MioC is a small bacterial protein that binds the cofactor FMN, and the target here comes from Gammaproteobacteria. The site spans an exposed strand edge, an adjacent helix rich in acidic residues, and nearby loops.

Target sequence: MYTFEIIVGTTLGSAEYVADHLAEKLIDQGFKVNIHLDPNLASLPIDHNHPWIICTATHGAGDYPDNIAPLALQLQQTTPNLSRVKYAVIALGSKSYDQFCNAGHMIDRQLAKLNANKVSKTLEICTLETPIPEDAIDDWYPEWANNWL

Starting minibinder, 70 residues: QVITFDRAVGRARARERRRRNRRLLEANPELQARFAAFVEENGFPPLRPLEDGETPFDIALAAFLASLGL

The two are predicted to dock like this:
């Protein structure tokens, strides 16, 4: 049985809404969930039974939010082998900016470079088009869960 | 900080986010003006059923903050 590690990157809480909403769906299906609000590599299990779900907004002109930036730096500097890690990305952004969902795409590329196993297409949520971003989770979850879980 | 998630934790976190959003708005006159404009343009319709202790103001404020990409 999986224990999901939801890794949150947010500035004012938008990705927290999405992460908590996803966590509710996962526990309703009998999975365990941990939410990482100040993610640190040392606290993240690197094994097949603890898939990582990155749920991150994009800050400024395409940067990581402050609370996830340290993890991204740790991954860059220590280059761990993540071949035992399965992952998915949920990226939040706004299409009014040139760098739509860039933080989600940056971490996706970094995890792939470290041999992590992507299990699904990145979910992009435009916060202008979807003012209640957890609705995007409701639409996406049935097919995603059926394909992966 | 690592949170072991369950339904009670989820409800408590939702309440805390609503309080945090209101405090942020209260402390920031620039956000207050922008929120007022957002409400005038979009109205206060409930976009979904209200949760326990939630008001239409809370939904509008959350949607406003999400629209800033934050």
């Amino acid at each position: 049985m999986y224990t999901f590690e939801i890794i949150v990157g947010t500035t004012l809480g938008s990705a927290e809404y999405v992460a908590d909403h996803l966590a509710e769906k996962l526990i309703d299906q009998g999975f365990k969930v941990n939410i990482h609000l100040d993610p640190n590599l040392a606290s993240l299990p690197i094994d097949h039974n603890h898939p990582w779900i990155i749920c991150t907004a994009t800050h400024g002109a395409g940067d990581y939010p402050d609370n996830i930036a340290p993890l991204a730096l740790q991954l860059q500097q220590t280059t761990p082998n993540l071949s035992r890690v399965k992952y998915a990305v949920i990226a939040l952004g706004s299409k009014s900016y040139d760098q739509f969902c860039n933080a989600g795409h940056m971490i996706d590329r970094q995890l792939a470079k470290l041999n992590a196993n992507k299990v699904s297409k990145t979910l992009e949520i435009c916060t202008l088009e979807t003012p209640i971003p957890e609705d995007a989770i409701d639409d996406w979850y049935p097919e995603w869960a059926n394909n992966w879980l | 900080q690592v949170i072991t998630f369950d339904r009670a934790v989820g409800r408590a976190r939702a309440r805390e986010r609503r309080r945090r959003n209101r405090r942020l708005l209260e402390a920031n006159p620039e956000l207050q003006a922008r929120f007022a404009a957002f409400v005038e343009e979009n109205g206060f319709p409930p976009l979904r059923p209200l949760e326990d202790g939630e008001t239409p103001f809370d939904i509008a404020l959350a949607a406003f903050l999400a629209s800033l990409g934050l």

Every effect described comes from a model's assessment of a predicted interface, so neither structures nor outcomes have been measured. Mutations are always in the binder. Each mutant is made from, and compared with, the best design so far, called the reference.

## Mutant 1

In the binder's first strand, Val2 rests against target Asn34 and His36. What does p.Val2Thr do?

Predicted binding is about the same, so the reference stays. Threonine keeps touching His36 and adds a hydrogen bond to it, but leaves Asn34. Its branched, valine-like shape probably suits the strand equally well.

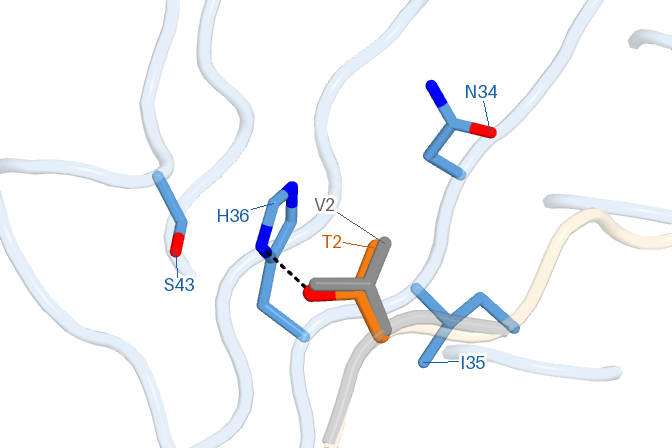
p.Val2Thr beside target Asn34, Ile35 and His36, with the old side chain gray, the new one orange and target residues blue. In every panel, a dashed line is a polar contact in that particular model; the discussion ignores those that don't recur across predictions.

## Mutant 2

Ala66, in the binder's third helix, makes a backbone hydrogen bond to target Thr127. How does p.Ala66Phe fare?

It is predicted to bind better and becomes the reference. The ring reaches target Ser14, Val18, Leu92, Ile125, Thr127 and Pro133. It likely fills a largely nonpolar pocket that alanine is too small to occupy.

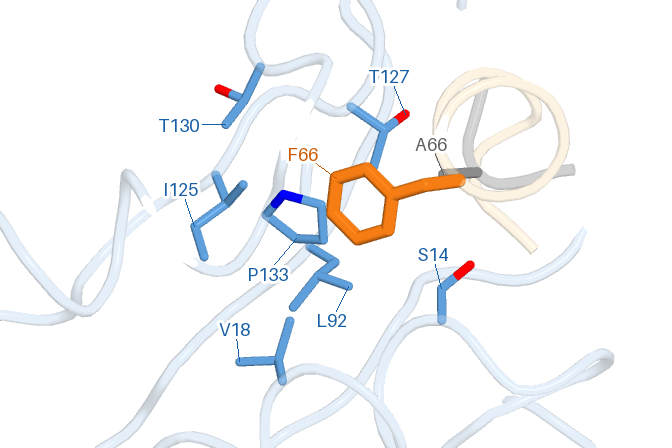
p.Ala66Phe among target Ser14, Val18, Leu92, Ile125, Thr127 and Pro133.

## Mutant 3

Binder Arg13 forms salt bridges with target Glu16 and Asp20, Ala63 grazes Pro131 and Ile132, Phe66 occupies its pocket, and Leu70 hydrogen-bonds through its backbone to the Thr10–Leu12 loop. What follows from p.Arg13Glu + p.Ala63Arg + p.Phe66Ala + p.Leu70Gln?

Computed binding goes down sharply, and the model cannot place the binder reliably. Emptying the pocket and pointing an acid at other acids are both plausible causes, but their effects cannot be separated.

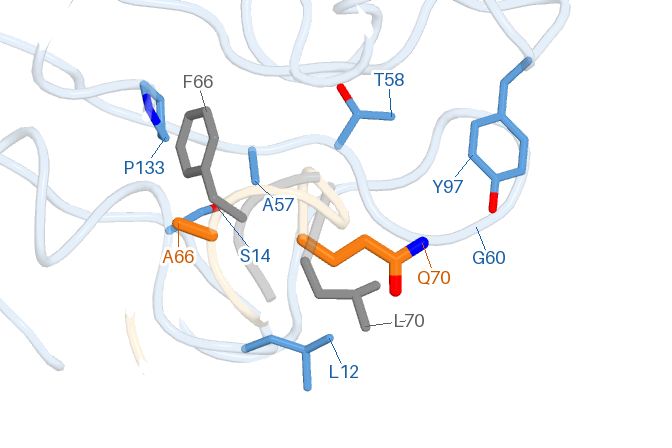
p.Leu70Gln + p.Phe66Ala with target Leu12, Ser14, Thr58, Tyr97 and Pro133.

## Mutant 4

Binder Phe5 lies between the target's helix and edge strand, touching Asp20, Ala23, Glu24, Ile27, Val33 and Ile35. Binder Arg7 pairs with target Asp28, while Ala62 and Ala63 only skim the target. What about p.Phe5Val + p.Arg7Gln + p.Ala62Ser + p.Ala63Val?

This mutant is far less likely to bind, by the model, and its position is uncertain. Valine may underfill the groove, and neutral glutamine cannot form a salt bridge, though neither is tested alone.

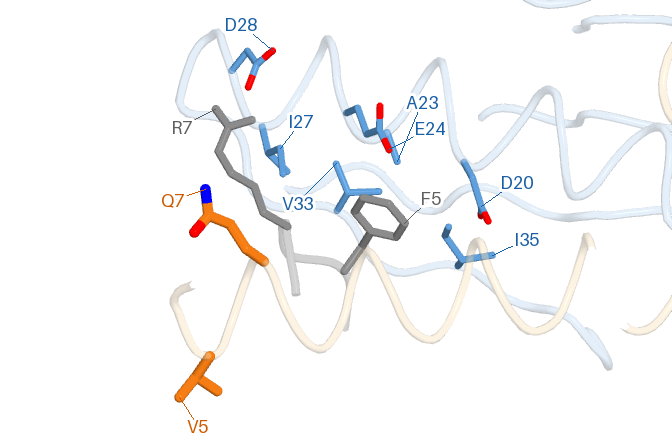
p.Phe5Val + p.Arg7Gln laid onto the reference's pose, near target Ala23, Ile27, Asp28 and Ile35.

## Mutant 5

Besides Phe5 in its groove, the binder has Arg20 paired with target Glu16, Arg48 engaging target Tyr17 and Glu134, and Leu65 without a lasting contact. How does p.Phe5Leu + p.Arg20Asn + p.Arg48Lys + p.Leu65His compare?

It is predicted to bind much worse, and no dependable arrangement emerges. Leucine keeps the nonpolar character but lacks the flat ring, and asparagine gives up a charge. Any of the mutations could contribute.

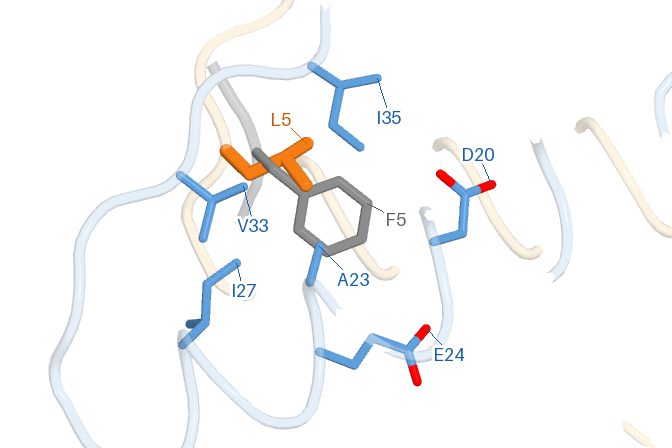
p.Phe5Leu with target Ala23, Ile27, Val33 and Ile35.

## Mutant 6

Binder Phe5 fills the groove, Arg13 and Arg48 pair with target acids, and Ala62 brushes target Tyr17. What is the effect of p.Phe5Tyr + p.Arg13Gln + p.Arg48Tyr + p.Ala62Gly?

The combination is predicted to impair binding severely, leaving the binder's placement unresolved. Losing the arginines probably weakens attraction to this acidic surface, and glycine may loosen the helix. Tyrosine's share at position 5 is unknown.

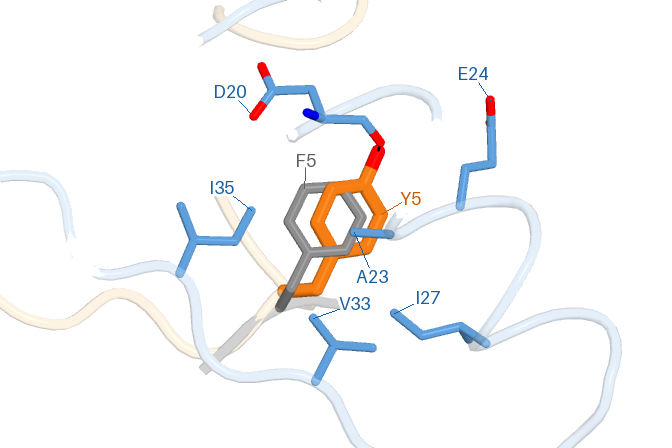
p.Phe5Tyr with target Asp20, Glu24, Ile27 and Ile35.

## Mutant 7

Binder Val2 touches target Asn34 and His36, Arg19 and Leu50 have no steady partners, and the terminal Leu70 meets the target's Thr10–Leu12 loop. What comes of p.Val2Ile + p.Arg19Ala + p.Leu50Gln + p.Leu70Glu?

Computed binding goes up, and this mutant becomes the reference, with all four mutations carried forward. Ile2 touches His36, while Ala19 and Gln50 remain out of contact. Glu70 hydrogen-bonds to target Thr10 and to the backbone of Thr11, Leu12, Gly13 and Ser14. Backbone NH groups at the start of a helix often welcome a negative charge, making glutamate a plausible contributor, although this mutant does not isolate it.

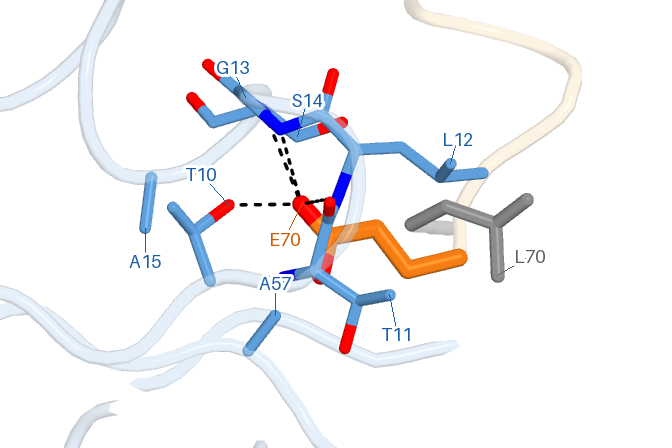
p.Leu70Glu at the target segment from Thr10 to Ala15, with Ala57.

## Mutant 8

Binder Phe66 now touches target Tyr17, Thr130 and Pro131 as well as its earlier partners. What does the extra hydroxyl of p.Phe66Tyr do?

The mutant is predicted to bind far worse. Tyrosine keeps only Ser14, Tyr17 and Pro133, losing Val18, Leu92 and Ile125 among others. The pocket's nonpolar interior probably has neither room nor a partner for a hydroxyl.

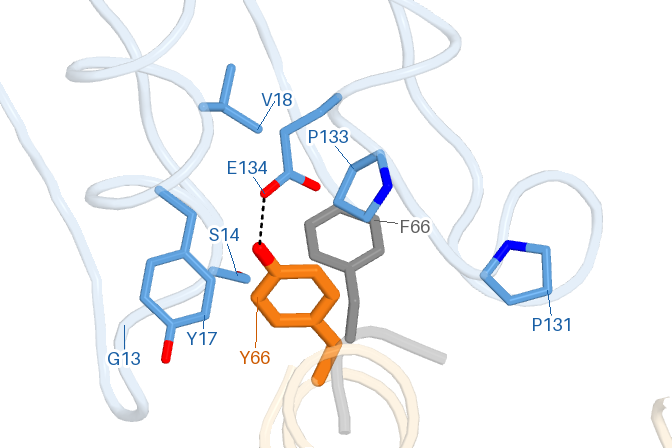
p.Phe66Tyr with target Ser14, Tyr17, Val18 and Pro133.

## Mutant 9

Binder Phe5, Phe66 and Glu70 occupy the groove, pocket and loop, while Ala33 in the second helix has no regular target contact. How does p.Phe5Tyr + p.Ala33Glu + p.Phe66Ala + p.Glu70Gln turn out?

Computed binding falls steeply. Tyr5 keeps the groove contacts and adds hydrogen bonds to target Glu24 and the Asp20 backbone, and binder Glu33 stays clear. Ala66 retains only target Thr127, while Gln70 moves toward target Thr58, Gly93 and Tyr97. The vacated pocket and loop seem the likeliest explanation.

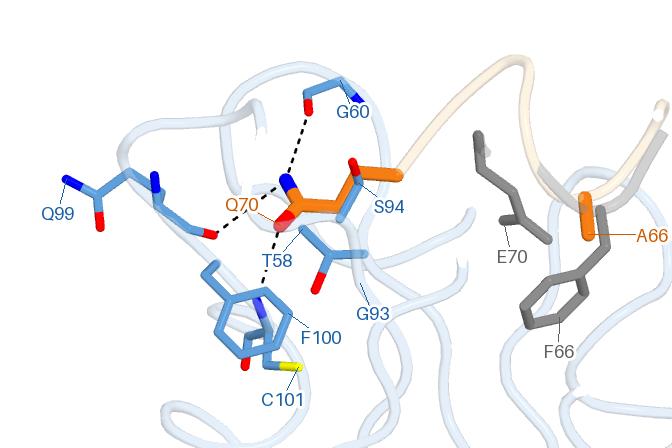
p.Glu70Gln + p.Phe66Ala, with the old binder laid onto the new pose, near target Thr58, Gly60, Gly93 and Gln99.

## Mutant 10

The ring of binder Phe5 lies against target Ala23, Ile27, Val33 and Ile35, with Asp20 and Glu24 alongside. What happens with p.Phe5Lys?

By the model, binding becomes much less likely, and the binder has no well-defined position. Despite the nearby acids, a flexible, charged side chain apparently cannot replace a ring on this nonpolar floor.

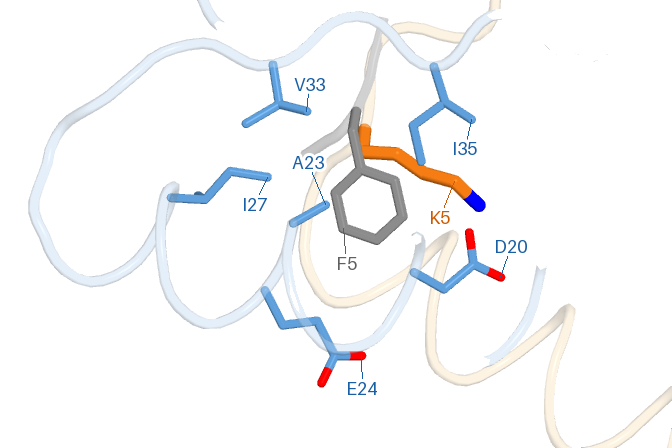
p.Phe5Lys with target Asp20, Glu24, Ile27 and Ile35.

## Mutant 11

Binder Glu70 is hydrogen-bonded along the target's Thr10–Ser14 segment. How does p.Glu70Gln fare alone?

It is predicted to bind worse. Glutamine leaves the loop for target Thr58 and a backbone hydrogen bond with Gly93, and binder Arg48 loses its salt bridge to target Glu134. Since the two side chains are nearly the same size, the loop probably favors the negative charge.

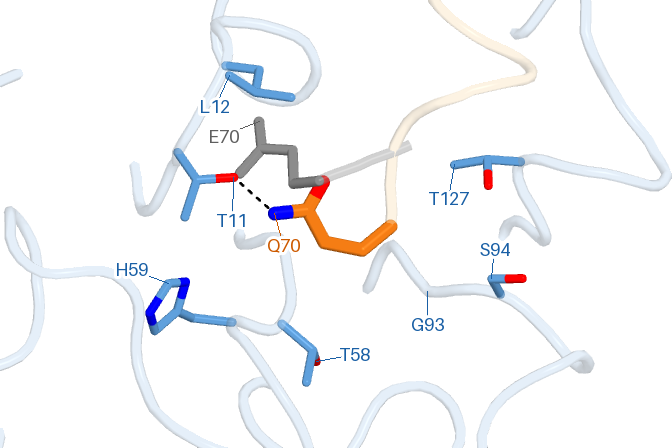
p.Glu70Gln with target Thr11, Leu12, Thr58 and Gly93.

## Mutant 12

Binder Ile2 touches target His36, Asp6 grazes Ile27, Arg13 bridges Glu16 and Asp20, and Phe66 sits in the pocket. What does p.Ile2Met + p.Asp6Glu + p.Arg13Lys + p.Phe66Glu bring?

Computed binding drops heavily, and the model settles on no trustworthy complex. Putting a charge in the nonpolar pocket is the chief suspect, though the milder mutations may also matter.

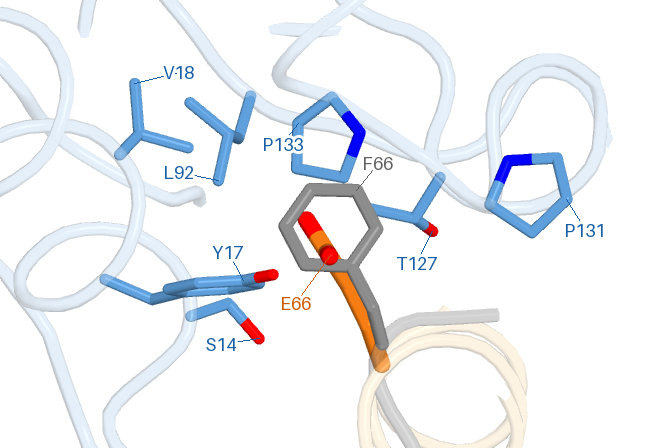
p.Phe66Glu laid onto the reference's pose, among target Val18, Leu92, Thr127 and Pro133.

## Mutant 13

Binder Leu47 has no persistent contact, Arg48 engages target Tyr17 and Glu134, Ala62 skims Tyr17, and Phe66 reaches into the pocket. What results from p.Leu47Met + p.Arg48Lys + p.Ala62Ser + p.Phe66His?

The mutant is far less likely to bind, by the model. Met47 and Ser62 change little, but Lys48 loses both partners. His66 hydrogen-bonds to target Ser14 and keeps Tyr17 and Pro133, yet misses the pocket's interior. As with tyrosine, a polar ring seems poorly suited here, although the lost salt bridge may share the blame.

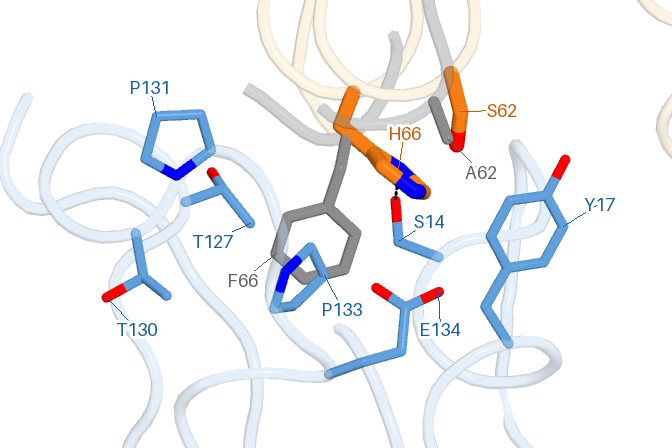
p.Phe66His + p.Ala62Ser with target Ser14, Tyr17, Pro133 and Glu134.

## Mutant 14

Binder Ile2 meets target His36, Phe5 fills the groove, and Asp6 brushes Ile27. Binder Arg17 lies against target Tyr17 and pairs with Asp20. Where does p.Ile2Ser + p.Phe5Tyr + p.Asp6Gln + p.Arg17Leu lead?

It is predicted to impair binding greatly, with no reliable placement. Tyrosine fits the groove in mutant 9, so the lost salt bridge or a less stable strand may matter more.

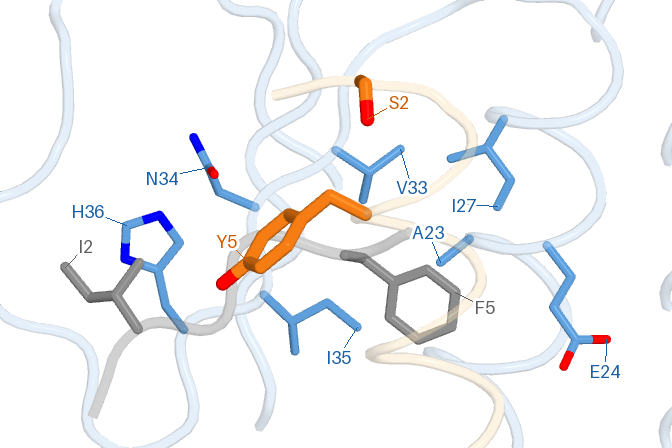
p.Phe5Tyr + p.Ile2Ser laid onto the reference's pose, beside target Ile27 and the Val33–His36 strand.

## Mutant 15

From the binder's first helix, Arg13 forms salt bridges with target Glu16 and Asp20. What does p.Arg13Ala do?

Computed binding goes down a long way. Alanine only grazes Asp20, and binder Phe66 loses target Val18 and Thr130. Binder Arg20 picks up a salt bridge to Glu16, evidently without compensating. Arg13 probably helps position the binder as well as complementing the acidic patch.

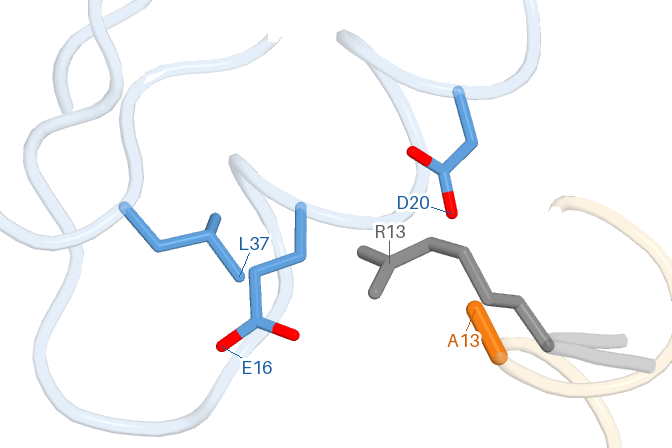
p.Arg13Ala with target Glu16, Asp20 and Leu37.

## Mutant 16

Binder Ile3 pairs its backbone with target Ile35 and touches Leu37. How does p.Ile3Phe compare?

This mutant is predicted to bind worse. The backbone bond survives and the ring touches both Ile35 and Leu37, so local contacts do not explain the decline. Binder Phe66 loses target Val18 and Thr130, suggesting that the extra bulk may shift the binder.

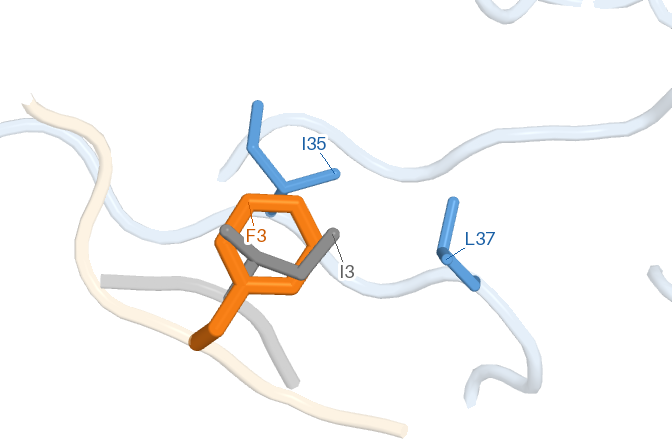
p.Ile3Phe beside target Ile35 and Leu37.

## Mutant 17

Binder Arg7, at the start of the first helix, forms a salt bridge with target Asp28. What about p.Arg7Lys?

Computed binding is essentially unchanged, and the reference keeps arginine. Lysine preserves the bridge and touches target Ile27, which binder Phe5 relinquishes. Either positive side chain appears to serve.

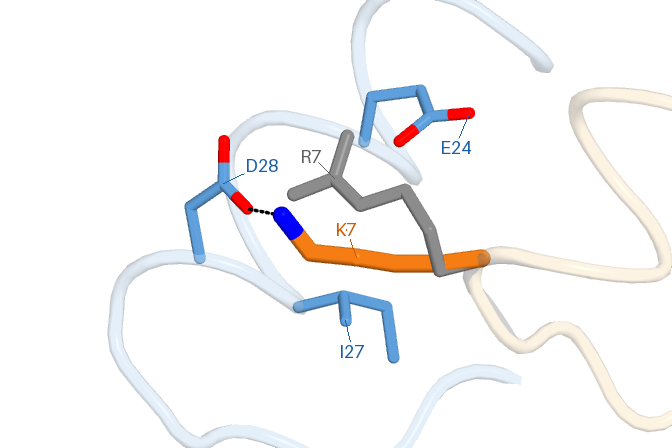
p.Arg7Lys with target Glu24, Ile27 and Asp28.

## Mutant 18

Binder Asp6 and Ala62 lightly touch target Ile27 and Tyr17, respectively, Arg48 engages Tyr17 and Glu134, and Phe66 fills the pocket. How does p.Asp6Asn + p.Arg48Tyr + p.Ala62Ile + p.Phe66Tyr fare?

The model makes it much less likely to bind. Asn6 changes little and Ile62 gains firmer contact with Tyr17, but Tyr48 disengages and Tyr66 keeps only target Ser14, Thr127 and Pro133. Mutant 8 suggests that p.Phe66Tyr could suffice to explain the drop.

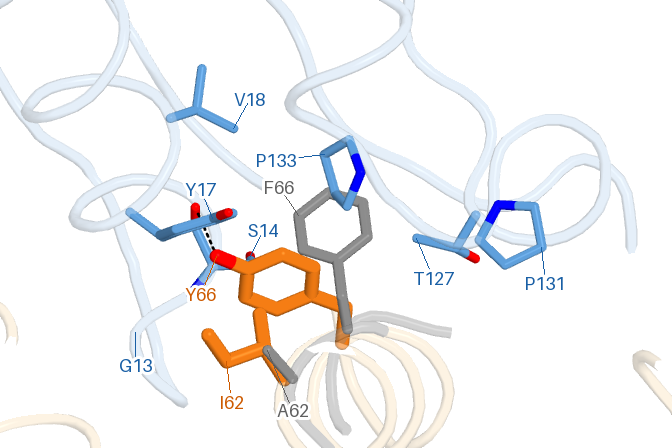
p.Phe66Tyr + p.Ala62Ile with target Ser14, Tyr17, Thr127 and Pro133.

## Mutant 19

Binder Glu51, in a loop, sits near the similarly charged target Glu24. What is the effect of p.Glu51Asp?

Predicted binding holds about level, so the reference stands. The shorter aspartate has no steady target contact, suggesting that any repulsion it relieves is minor.

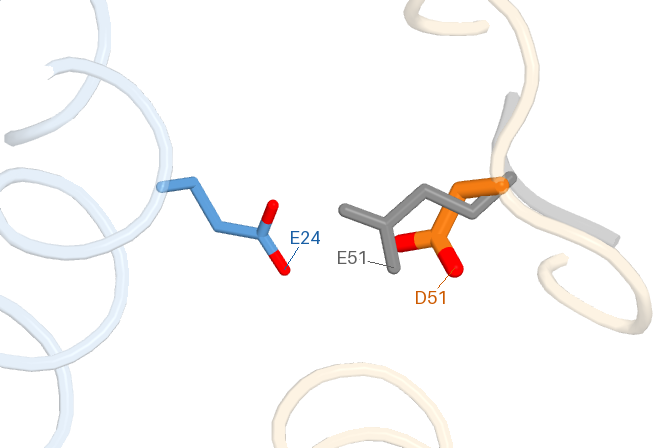
p.Glu51Asp with target Glu24.

## What the target wants

The best design is mutant 7, carrying p.Val2Ile + p.Arg19Ala + p.Leu50Gln + p.Ala66Phe + p.Leu70Glu. It is predicted to bind far better than the start, with a confidently modelled interface.

Final sequence: QIITFDRAVGRARARERRARNRRLLEANPELQARFAAFVEENGFPPLRPQEDGETPFDIALAAFLFSLGE

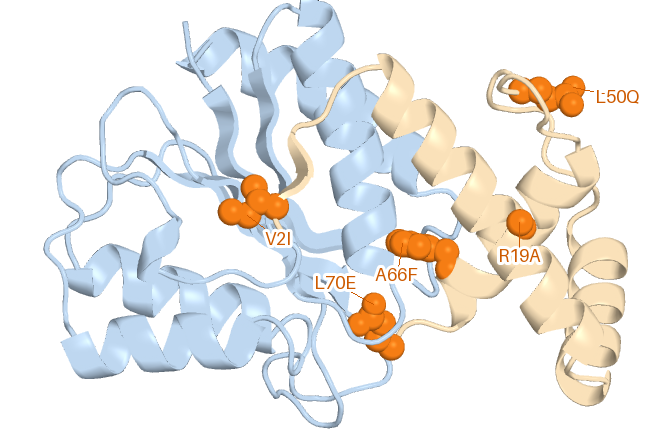
The final complex, with the target pale blue, the binder pale orange and side chains that differ from the start as orange spheres.

The predictions favor a binder that pairs its first strand with the target's Val33–Leu37 edge and supplies two nonpolar rings: Phe5 in the groove by target Ile27 and Ile35, and Phe66 in the pocket lined by target Val18, Leu92 and Ile125. They also favor Glu70 in the target's Thr10–Ser14 loop and Arg13 facing target Glu16 and Asp20. Binder Arg17 and Arg48 add salt bridges, though neither is tested alone.

There is some latitude at binder position 2 (valine or threonine), position 7 (arginine or lysine) and position 51 (either acid). The predictions argue against small or polar residues at 66, even tyrosine, and against lysine at 5, phenylalanine at 3, alanine at 13 and glutamine at 70.